Interviewer: The target is an AsnC family transcriptional regulator from Actinomycetes: MEEAVGSGGPVTGGAWTFLSNHAHVLLCLADDPDQTLPVIAGRVGVTSRAVQLIMVDLIAGGYVERTKVGRRNHYRVNRDGLLRHPLEAGHRVGELIAALGSGGRDPGQGAVGGGDLGELPDQA

The starting design is an 89-residue minibinder: SLKIRILREIQALLREVLRKYSDDVVRRIKSLLLRIYREFGEVRGLELKYEVKRAAKAKKAGKISKEEFDDRMFNVYEDVTTILNEALQ

The two are predicted to dock like this:
């Protein structure tokens, strides 16, 4: 019996997903802009180095802005940033977050933790 | 502008060194950061140049891991980006 570690598991060895890891990092930051990169890496299921390189891409593209808040970093997602693939033309990061983000406007799917299922939050 | 082009090159080299450590890339980063200070009066260029130098020396001496070095270079990348964004305003 295989123990699943939440929805799709953080380490899915070779399985594909609909979204790139760049999108997964954006969703993590939209959910909590004060996360550390190791925490994001655990949630996405990649190495910290992979998250660093993804963050470089996102910052260089203007999709993420770091500000220092005291001793901590705050990573603001630029929701007005345009999506990058021709099939995504005219759509913005904010639409992606609205559709899939946990802390934004719910699109009507069952709420996280649907109450009666006793679903636990994802492992950090 | 020349300042913007140099800052973008520094970003590209920092991206390169995060992918794979290279003494040559580190030397080029330090040289360009020093130019930012010398040619444009940006004091943070000098501060960042010394941070890169200290991190590289510590890594070569075995005092910090590659992971620790990469963390410090990512912080430098973020600071260079701040300088670049200010220059673009």
């Amino acid at each position: 019996m295989e123990e699943a570690v939440g929805s799709g598991g953080p380490v899915t060895g070779g399985a594909w997903t609909f979204l790139s890891n760049h999108a997964h990092v954006l969703l993590c930051l939209a959910d909590d802009p004060d996360q550390t990169l190791p925490v994001i890496a655990g949630r996405v299921g990649v190495t910290s180095r992979a998250v660093q390189l993804i963050m470089v891409d996102l910052i260089a593209g203007g999709y993420v802005e770091r500000t220092k808040v005291g001793r901590r970093n705050h990573y603001r997602v630029n929701r007005d940033g345009l999506l990058r693939h021709p099939l995504e033309a005219g759509h913005r990061v904010g639409e992606l977050i609205a559709a899939l983000g946990s802390g934004g406007r719910d699109p009507g799917q069952g709420a996280v933790g649907g109450g009666d299922l006793g679903e636990l939050p994802d492992q950090a | 502008s020349l300042k913007i082009r140099i800052l973008r090159e520094i970003q590209a080299l920092l991206r390169e060194v995060l992918r794979k450590y290279s003494d040559d890339v580190v030397r080029r980063i330090k040289s360009l950061l020093l130019r930012i200070y010398r040619e444009f009066g940006e004091v943070r260029g000098l501060e960042l140049k010394y941070e890169v130098k200290r991190a590289a020396k510590a890594k070569k001496a075995g005092k910090i891991s590659k992971e620790e070095f990469d963390d410090r270079m990512f912080n430098v990348y973020e600071d260079v980006t701040t300088i670049l964004n200010e220059a673009l305003q």

Where do they meet?

Designer: Binder helix 4 lies across a hydrophobic patch formed by the target's Leu37, Met55, Val56 and Ile59, and reaches its strand residues Arg66, Lys68 and Tyr75. Binder helix 1 meets the target's Arg49, Leu53 and Val56. All structures and binding changes here are computational predictions, not observations.

Interviewer: Call the best design so far the reference, beginning with the start. Where does the binder's p.Asp71Glu variant land relative to it?

Designer: On par, as predicted, so the reference stays. Asp71, on helix 4, hydrogen-bonds to target Gln52, which the longer glutamate only grazes. That bond seems dispensable.

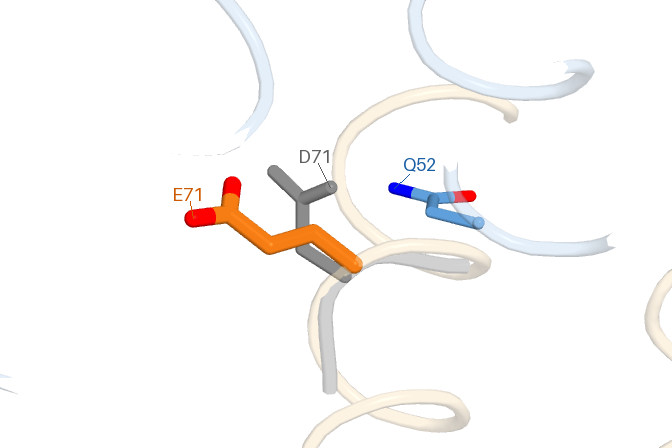
Binder p.Asp71Glu beside target Gln52, with the old side chain gray, the new one orange and target residues blue. Here and below, any dashes link polar atoms that lie close in one sampled model; some don't hold up in repeat predictions, and the text doesn't count them.

Interviewer: How does p.Glu78Asp compare in affinity?

Designer: It is predicted to fall short. Glu78, on helix 4, lies against target Arg66 and Tyr75, with a salt bridge to the former and a hydrogen bond to the latter. Aspartate gives no reliable pose, but it keeps the charge, suggesting that reach matters.

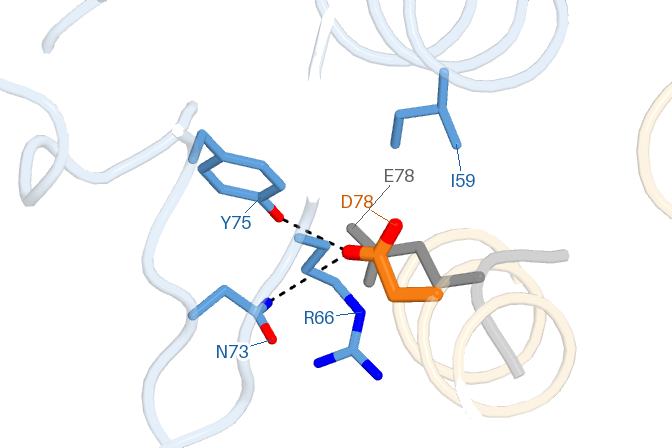
Binder p.Glu78Asp near target Arg66 and Tyr75.

Interviewer: Do p.Glu67Leu, p.Asp79Ser and p.Thr81Val together improve or worsen binding?

Designer: They worsen predicted binding. In the reference's helix 4, Glu67 grazes target Ser48, Asp79 forms salt bridges with target Arg66 and Lys68, and Thr81 rests on target Ile59. Losing those bridges may hurt, but the variant's placement is uncertain and no replacement is isolated.

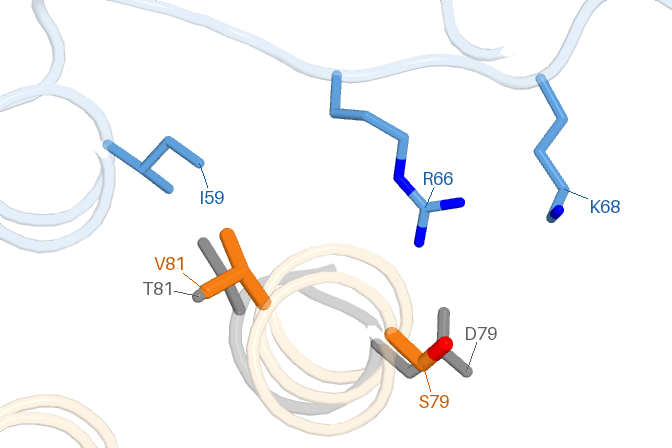
Binder p.Asp79Ser and p.Thr81Val near target Ile59, Arg66 and Lys68.

Interviewer: Does combining p.Glu67Arg, p.Phe74Asp and p.Glu78Tyr disrupt association?

Designer: Yes, severely in the prediction, leaving no dependable pose. Phe74, on helix 4, normally nestles among target Leu37, Gln52, Met55, Val56 and Ile59. A charge in that largely greasy patch is probably costly, though the other replacements may contribute.

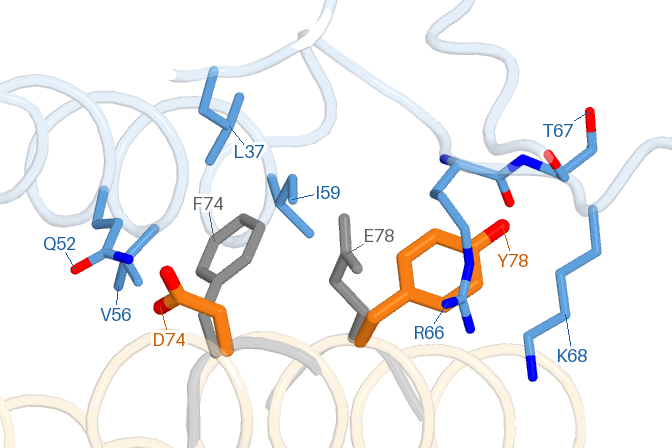
Binder p.Phe74Asp and p.Glu78Tyr, overlaid on the earlier pose, near target Leu37, Val56 and Arg66.

Interviewer: Give me a call on p.Thr81Lys: keep, cut, or indifferent?

Designer: Cut; predicted binding worsens greatly. The new contacts are unresolved, but a long, charged lysine plausibly fits poorly where compact threonine meets target Ile59.

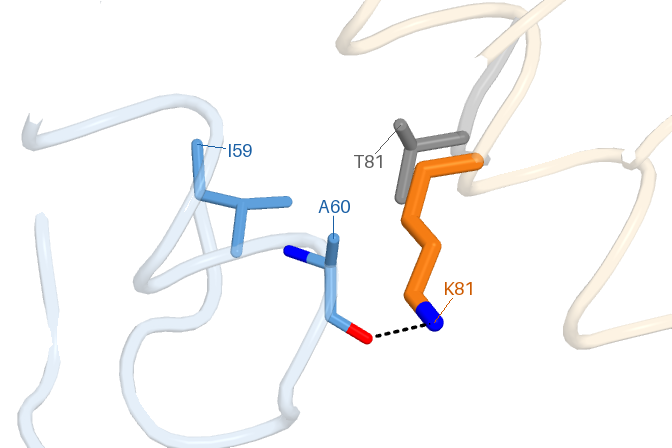
Binder p.Thr81Lys beside target Ile59 and Ala60.

Interviewer: Where does the variant with p.Val25Ile, p.Arg28Lys and p.Asp71Asn land?

Designer: Below the reference, as modelled. Binder positions 25 and 28, on helix 2, have no consistent target contact, while Asp71 bonds to target Gln52. With no trustworthy new pose, the contacts don't explain this round.

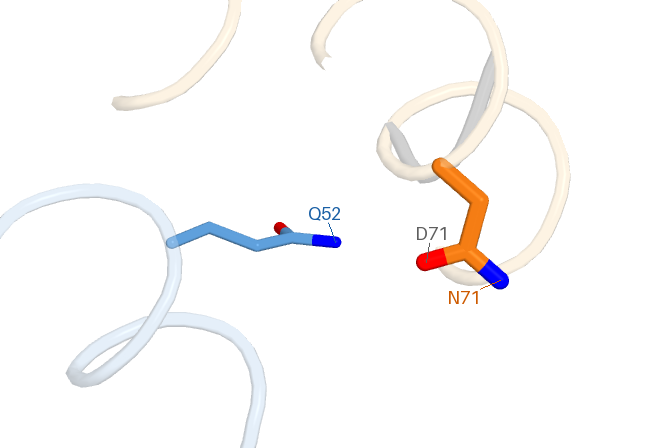
Binder p.Asp71Asn, overlaid on the earlier pose, beside target Gln52.

Interviewer: How does p.Tyr77Ala compare with the reference?

Designer: Its predicted affinity falls far short. Tyr77, on helix 4, covers target Val56 and Ile59 and hydrogen-bonds to the backbone of that valine. The variant cannot be placed reliably, but alanine's methyl group presumably leaves this surface uncovered.

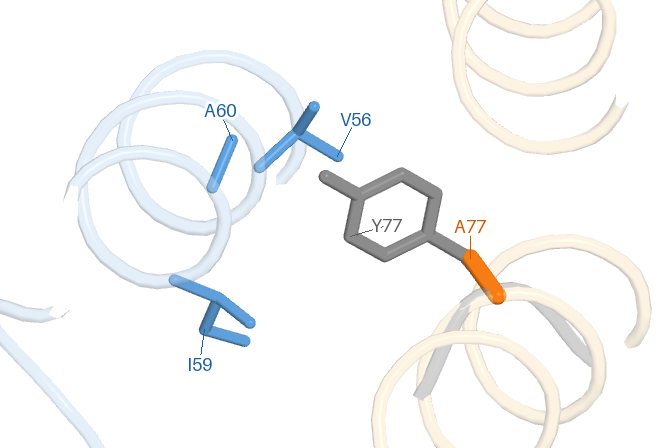
Binder p.Tyr77Ala, overlaid on the earlier pose, near target Val56, Ile59 and Ala60.

Interviewer: Does p.Arg19Trp improve or worsen binding?

Designer: Neither; the prediction looks neutral, and arginine stays. At this helix 1 position, either residue leans on target Leu53 and makes a backbone hydrogen bond with target Arg49. Those preserved contacts may explain why such different side chains serve alike.

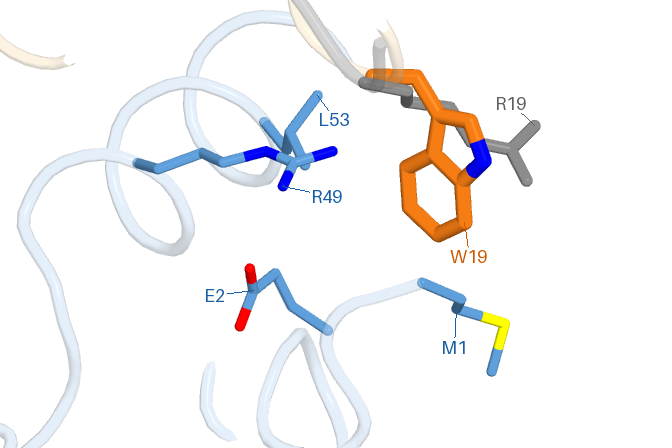
Binder p.Arg19Trp near target Arg49 and Leu53.

Interviewer: Does p.Phe74Leu disrupt association?

Designer: Yes, predicted association suffers badly, and no clear pose emerges. Leucine is hydrophobic too, so the hollow around target Leu37, Met55 and Val56 seems to need the size and flat shape of phenylalanine's ring.

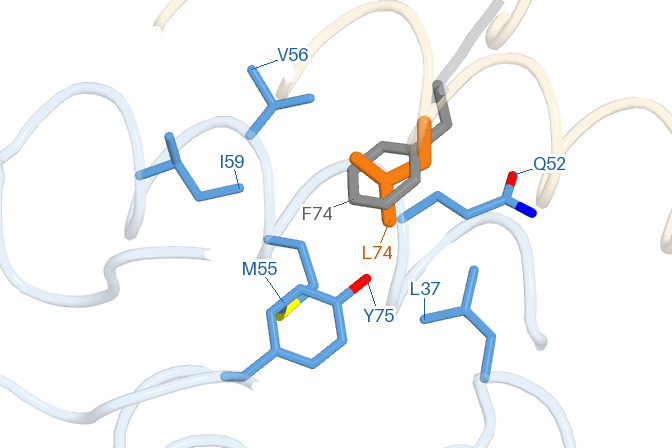
Binder p.Phe74Leu among target Leu37, Gln52, Met55 and Val56.

Interviewer: Keep, cut, or indifferent on p.Glu78Ser?

Designer: Cut; computed binding worsens. The pose is uncertain, but serine cannot form the salt bridge to target Arg66 and, like aspartate, is probably too short and polar to pack well there.

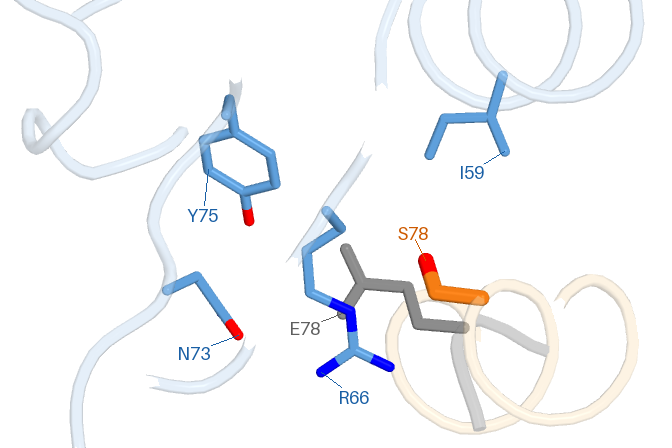
Binder p.Glu78Ser near target Arg66 and Tyr75.

Interviewer: Where does p.Glu78Leu land?

Designer: Far above the reference in predicted binding, so it becomes the new reference. Leu78 lies against target Arg66 and makes a backbone hydrogen bond with it. The salt bridge and the bond to target Tyr75 disappear, as does binder Tyr77's bond to target Val56. Arginine has a hydrocarbon stem beneath its charged tip, and I infer that nonpolar packing is worth more here than charge pairing.

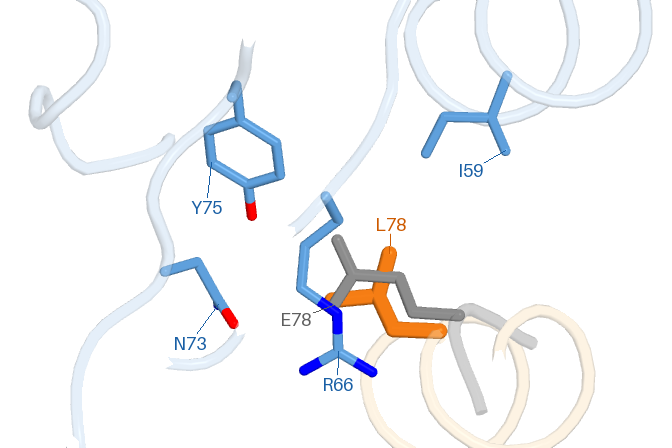
Binder p.Glu78Leu near target Ile59, Arg66 and Tyr75.

Interviewer: How does p.Phe74Met compare with this reference?

Designer: It falls far short in modelled affinity. Methionine still meets target Leu37, Gln52 and Val56 but loses Met55. A flexible chain apparently fills the hollow less well than a rigid ring.

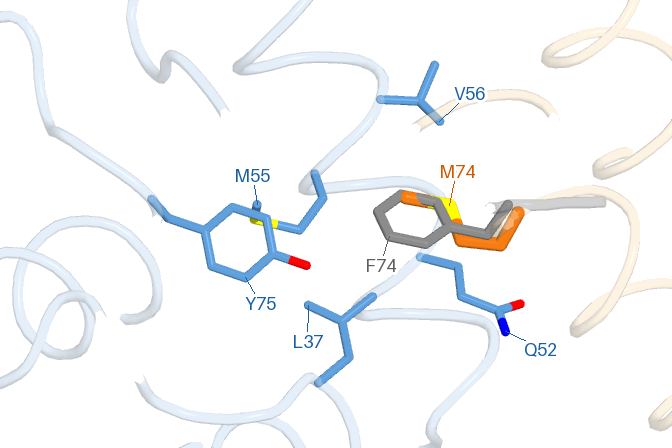
Binder p.Phe74Met among target Leu37, Gln52, Met55 and Val56.

Interviewer: Does p.Thr81Tyr improve or worsen binding?

Designer: It worsens it, by prediction. Thr81 now only brushes target Ile59, whereas tyrosine presses against target Ile59 and Arg66. Salt bridges also appear from binder Arg19 to target Asp57 and from binder Asp70 to target Arg49. These gains don't explain the decline, although lysine's result also suggests that large side chains fit poorly here.

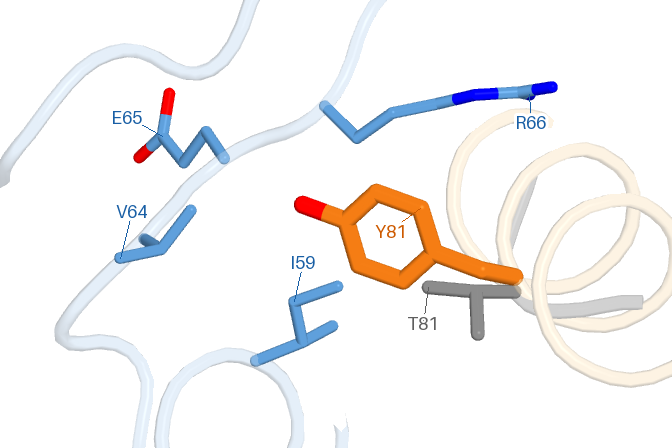
Binder p.Thr81Tyr near target Ile59 and Arg66.

Interviewer: Does p.Tyr77Trp disrupt association?

Designer: No, association is predicted to improve, and Trp77 joins Leu78 in the reference. Tryptophan keeps contact with target Val56 and Ile59 and extends to Ala60, so its broader ring probably covers the patch better. Elsewhere, binder Asn75 gains a hydrogen bond to target Asn73, while binder Leu18 loses its backbone bond to target Arg49.

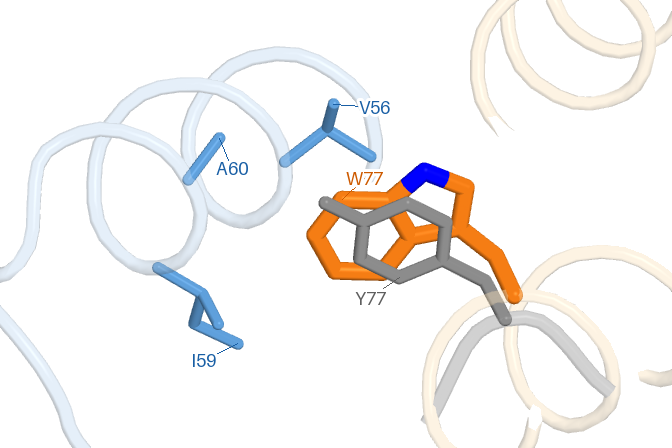
Binder p.Tyr77Trp near target Val56, Ile59 and Ala60.

Interviewer: What is your call on p.Arg15Val, p.Asp70Asn and p.Asp71Glu together?

Designer: Keep; predicted binding improves, and all three enter the reference. On helix 1, Val15 retains arginine's contact with target Val56 but gives up a salt bridge to target Asp57. On helix 4, position 70 skims target Arg49 and Gln52 before and after, while position 71 goes from grazing target Gln52 to resting on target Ala124. Binder Trp77 loses contact with target Ala60. No single replacement can take the credit, and p.Asp71Glu alone looks neutral in the starting design.

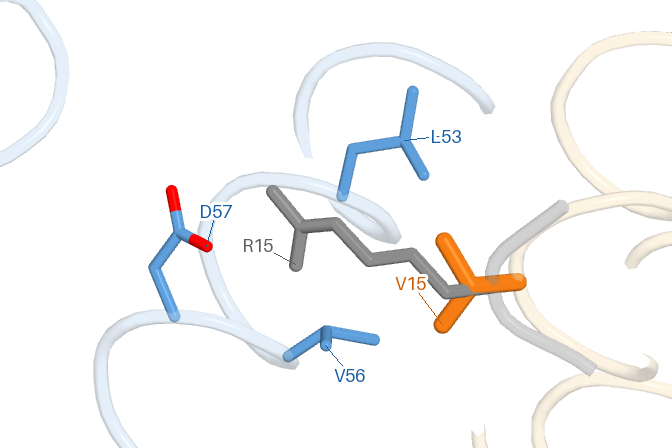
Binder p.Arg15Val near target Leu53, Val56 and Asp57.

Interviewer: Where does the combination of p.Phe74Met, p.Trp77Met and p.Thr82Tyr land?

Designer: Far below the reference, as computed, with no settled pose. It removes the rings flanking target Val56, along with the helix 4 threonine that hydrogen-bonds to target Arg66. Since p.Phe74Met alone is very costly in an earlier round, it could account for much of this.

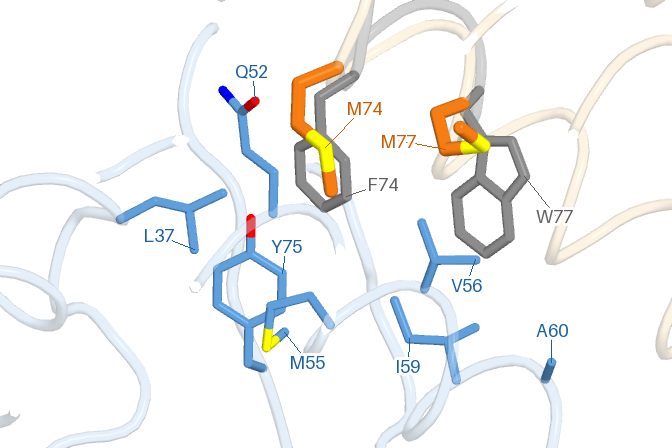
Binder p.Phe74Met and p.Trp77Met near target Leu37, Met55, Val56 and Ile59.

Interviewer: How does a variant with p.Arg19Thr, p.Glu71Met and p.Trp77Phe compare?

Designer: Its expected affinity falls short. Thr19 trades packing against target Leu53 for a backbone hydrogen bond with target Arg49. Met71 leaves target Ala124 and only skims target Leu37, Pro38 and Gln52. Phe77 keeps target Val56 but loses Ile59. Thinner packing is a plausible cause, though the blame cannot be divided.

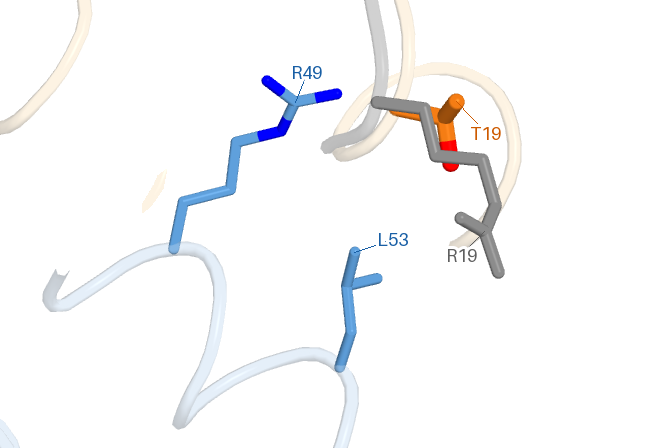
Binder p.Arg19Thr near target Arg49 and Leu53.

Interviewer: Does p.Leu78Glu improve or worsen binding?

Designer: It worsens predicted binding, so leucine stays. Glutamate keeps the packing and backbone bond with target Arg66, and restores the salt bridge and the hydrogen bond to target Tyr75. Binder Asn75, however, loses its bond to target Asn73. The added polar contacts may not repay the cost of stripping water from a charged group.

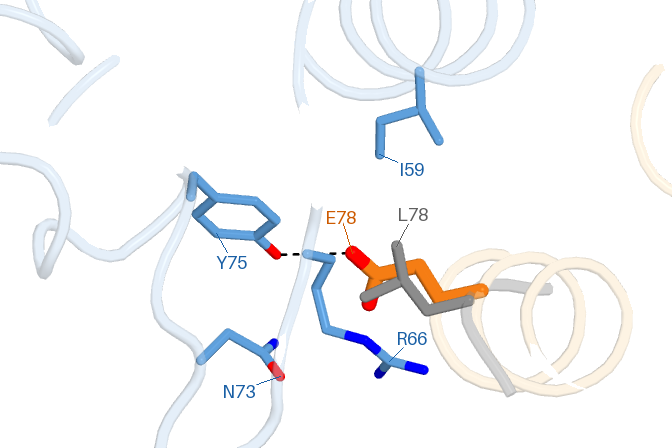
Binder p.Leu78Glu near target Arg66, Asn73 and Tyr75.

Interviewer: Which design comes out best overall?

Designer: The one carrying p.Arg15Val, p.Asp70Asn, p.Asp71Glu, p.Tyr77Trp and p.Glu78Leu. Its interface is confidently modelled, and its predicted binding is far better than the start's: SLKIRILREIQALLVEVLRKYSDDVVRRIKSLLLRIYREFGEVRGLELKYEVKRAAKAKKAGKISKEEFNERMFNVWLDVTTILNEALQ

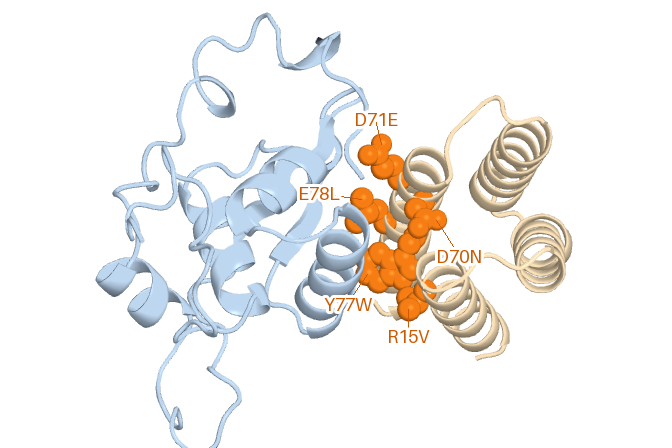
The whole final complex, with the target pale blue, the binder pale orange and side chains that differ from the start as orange spheres.

Interviewer: So what does this target want from a binder?

Designer: The predictions favor a hydrophobic face on binder helix 4. That means phenylalanine at 74 against target Leu37, Gln52, Met55 and Val56; a broad aromatic at 77, preferably tryptophan, over target Val56 and Ile59; and leucine at 78 along target Arg66.

Around that core, the favored design has polar binder residues facing the target's strands: Asn75 with target Asn73, Asp79 with target Arg66 and Lys68, and Thr82 with target Arg66, though none is tested alone. On helix 1, Val15 meets target Val56, while Leu18 and Arg19 meet target Leu53. Binder positions 19 and 71 tolerate some change.

In the binder, the predictions argue against losing the ring at 74 or 77, putting acidic or short polar residues at 78, and placing large side chains at 81. At this site they appear to reward well-fitted nonpolar packing more than extra salt bridges.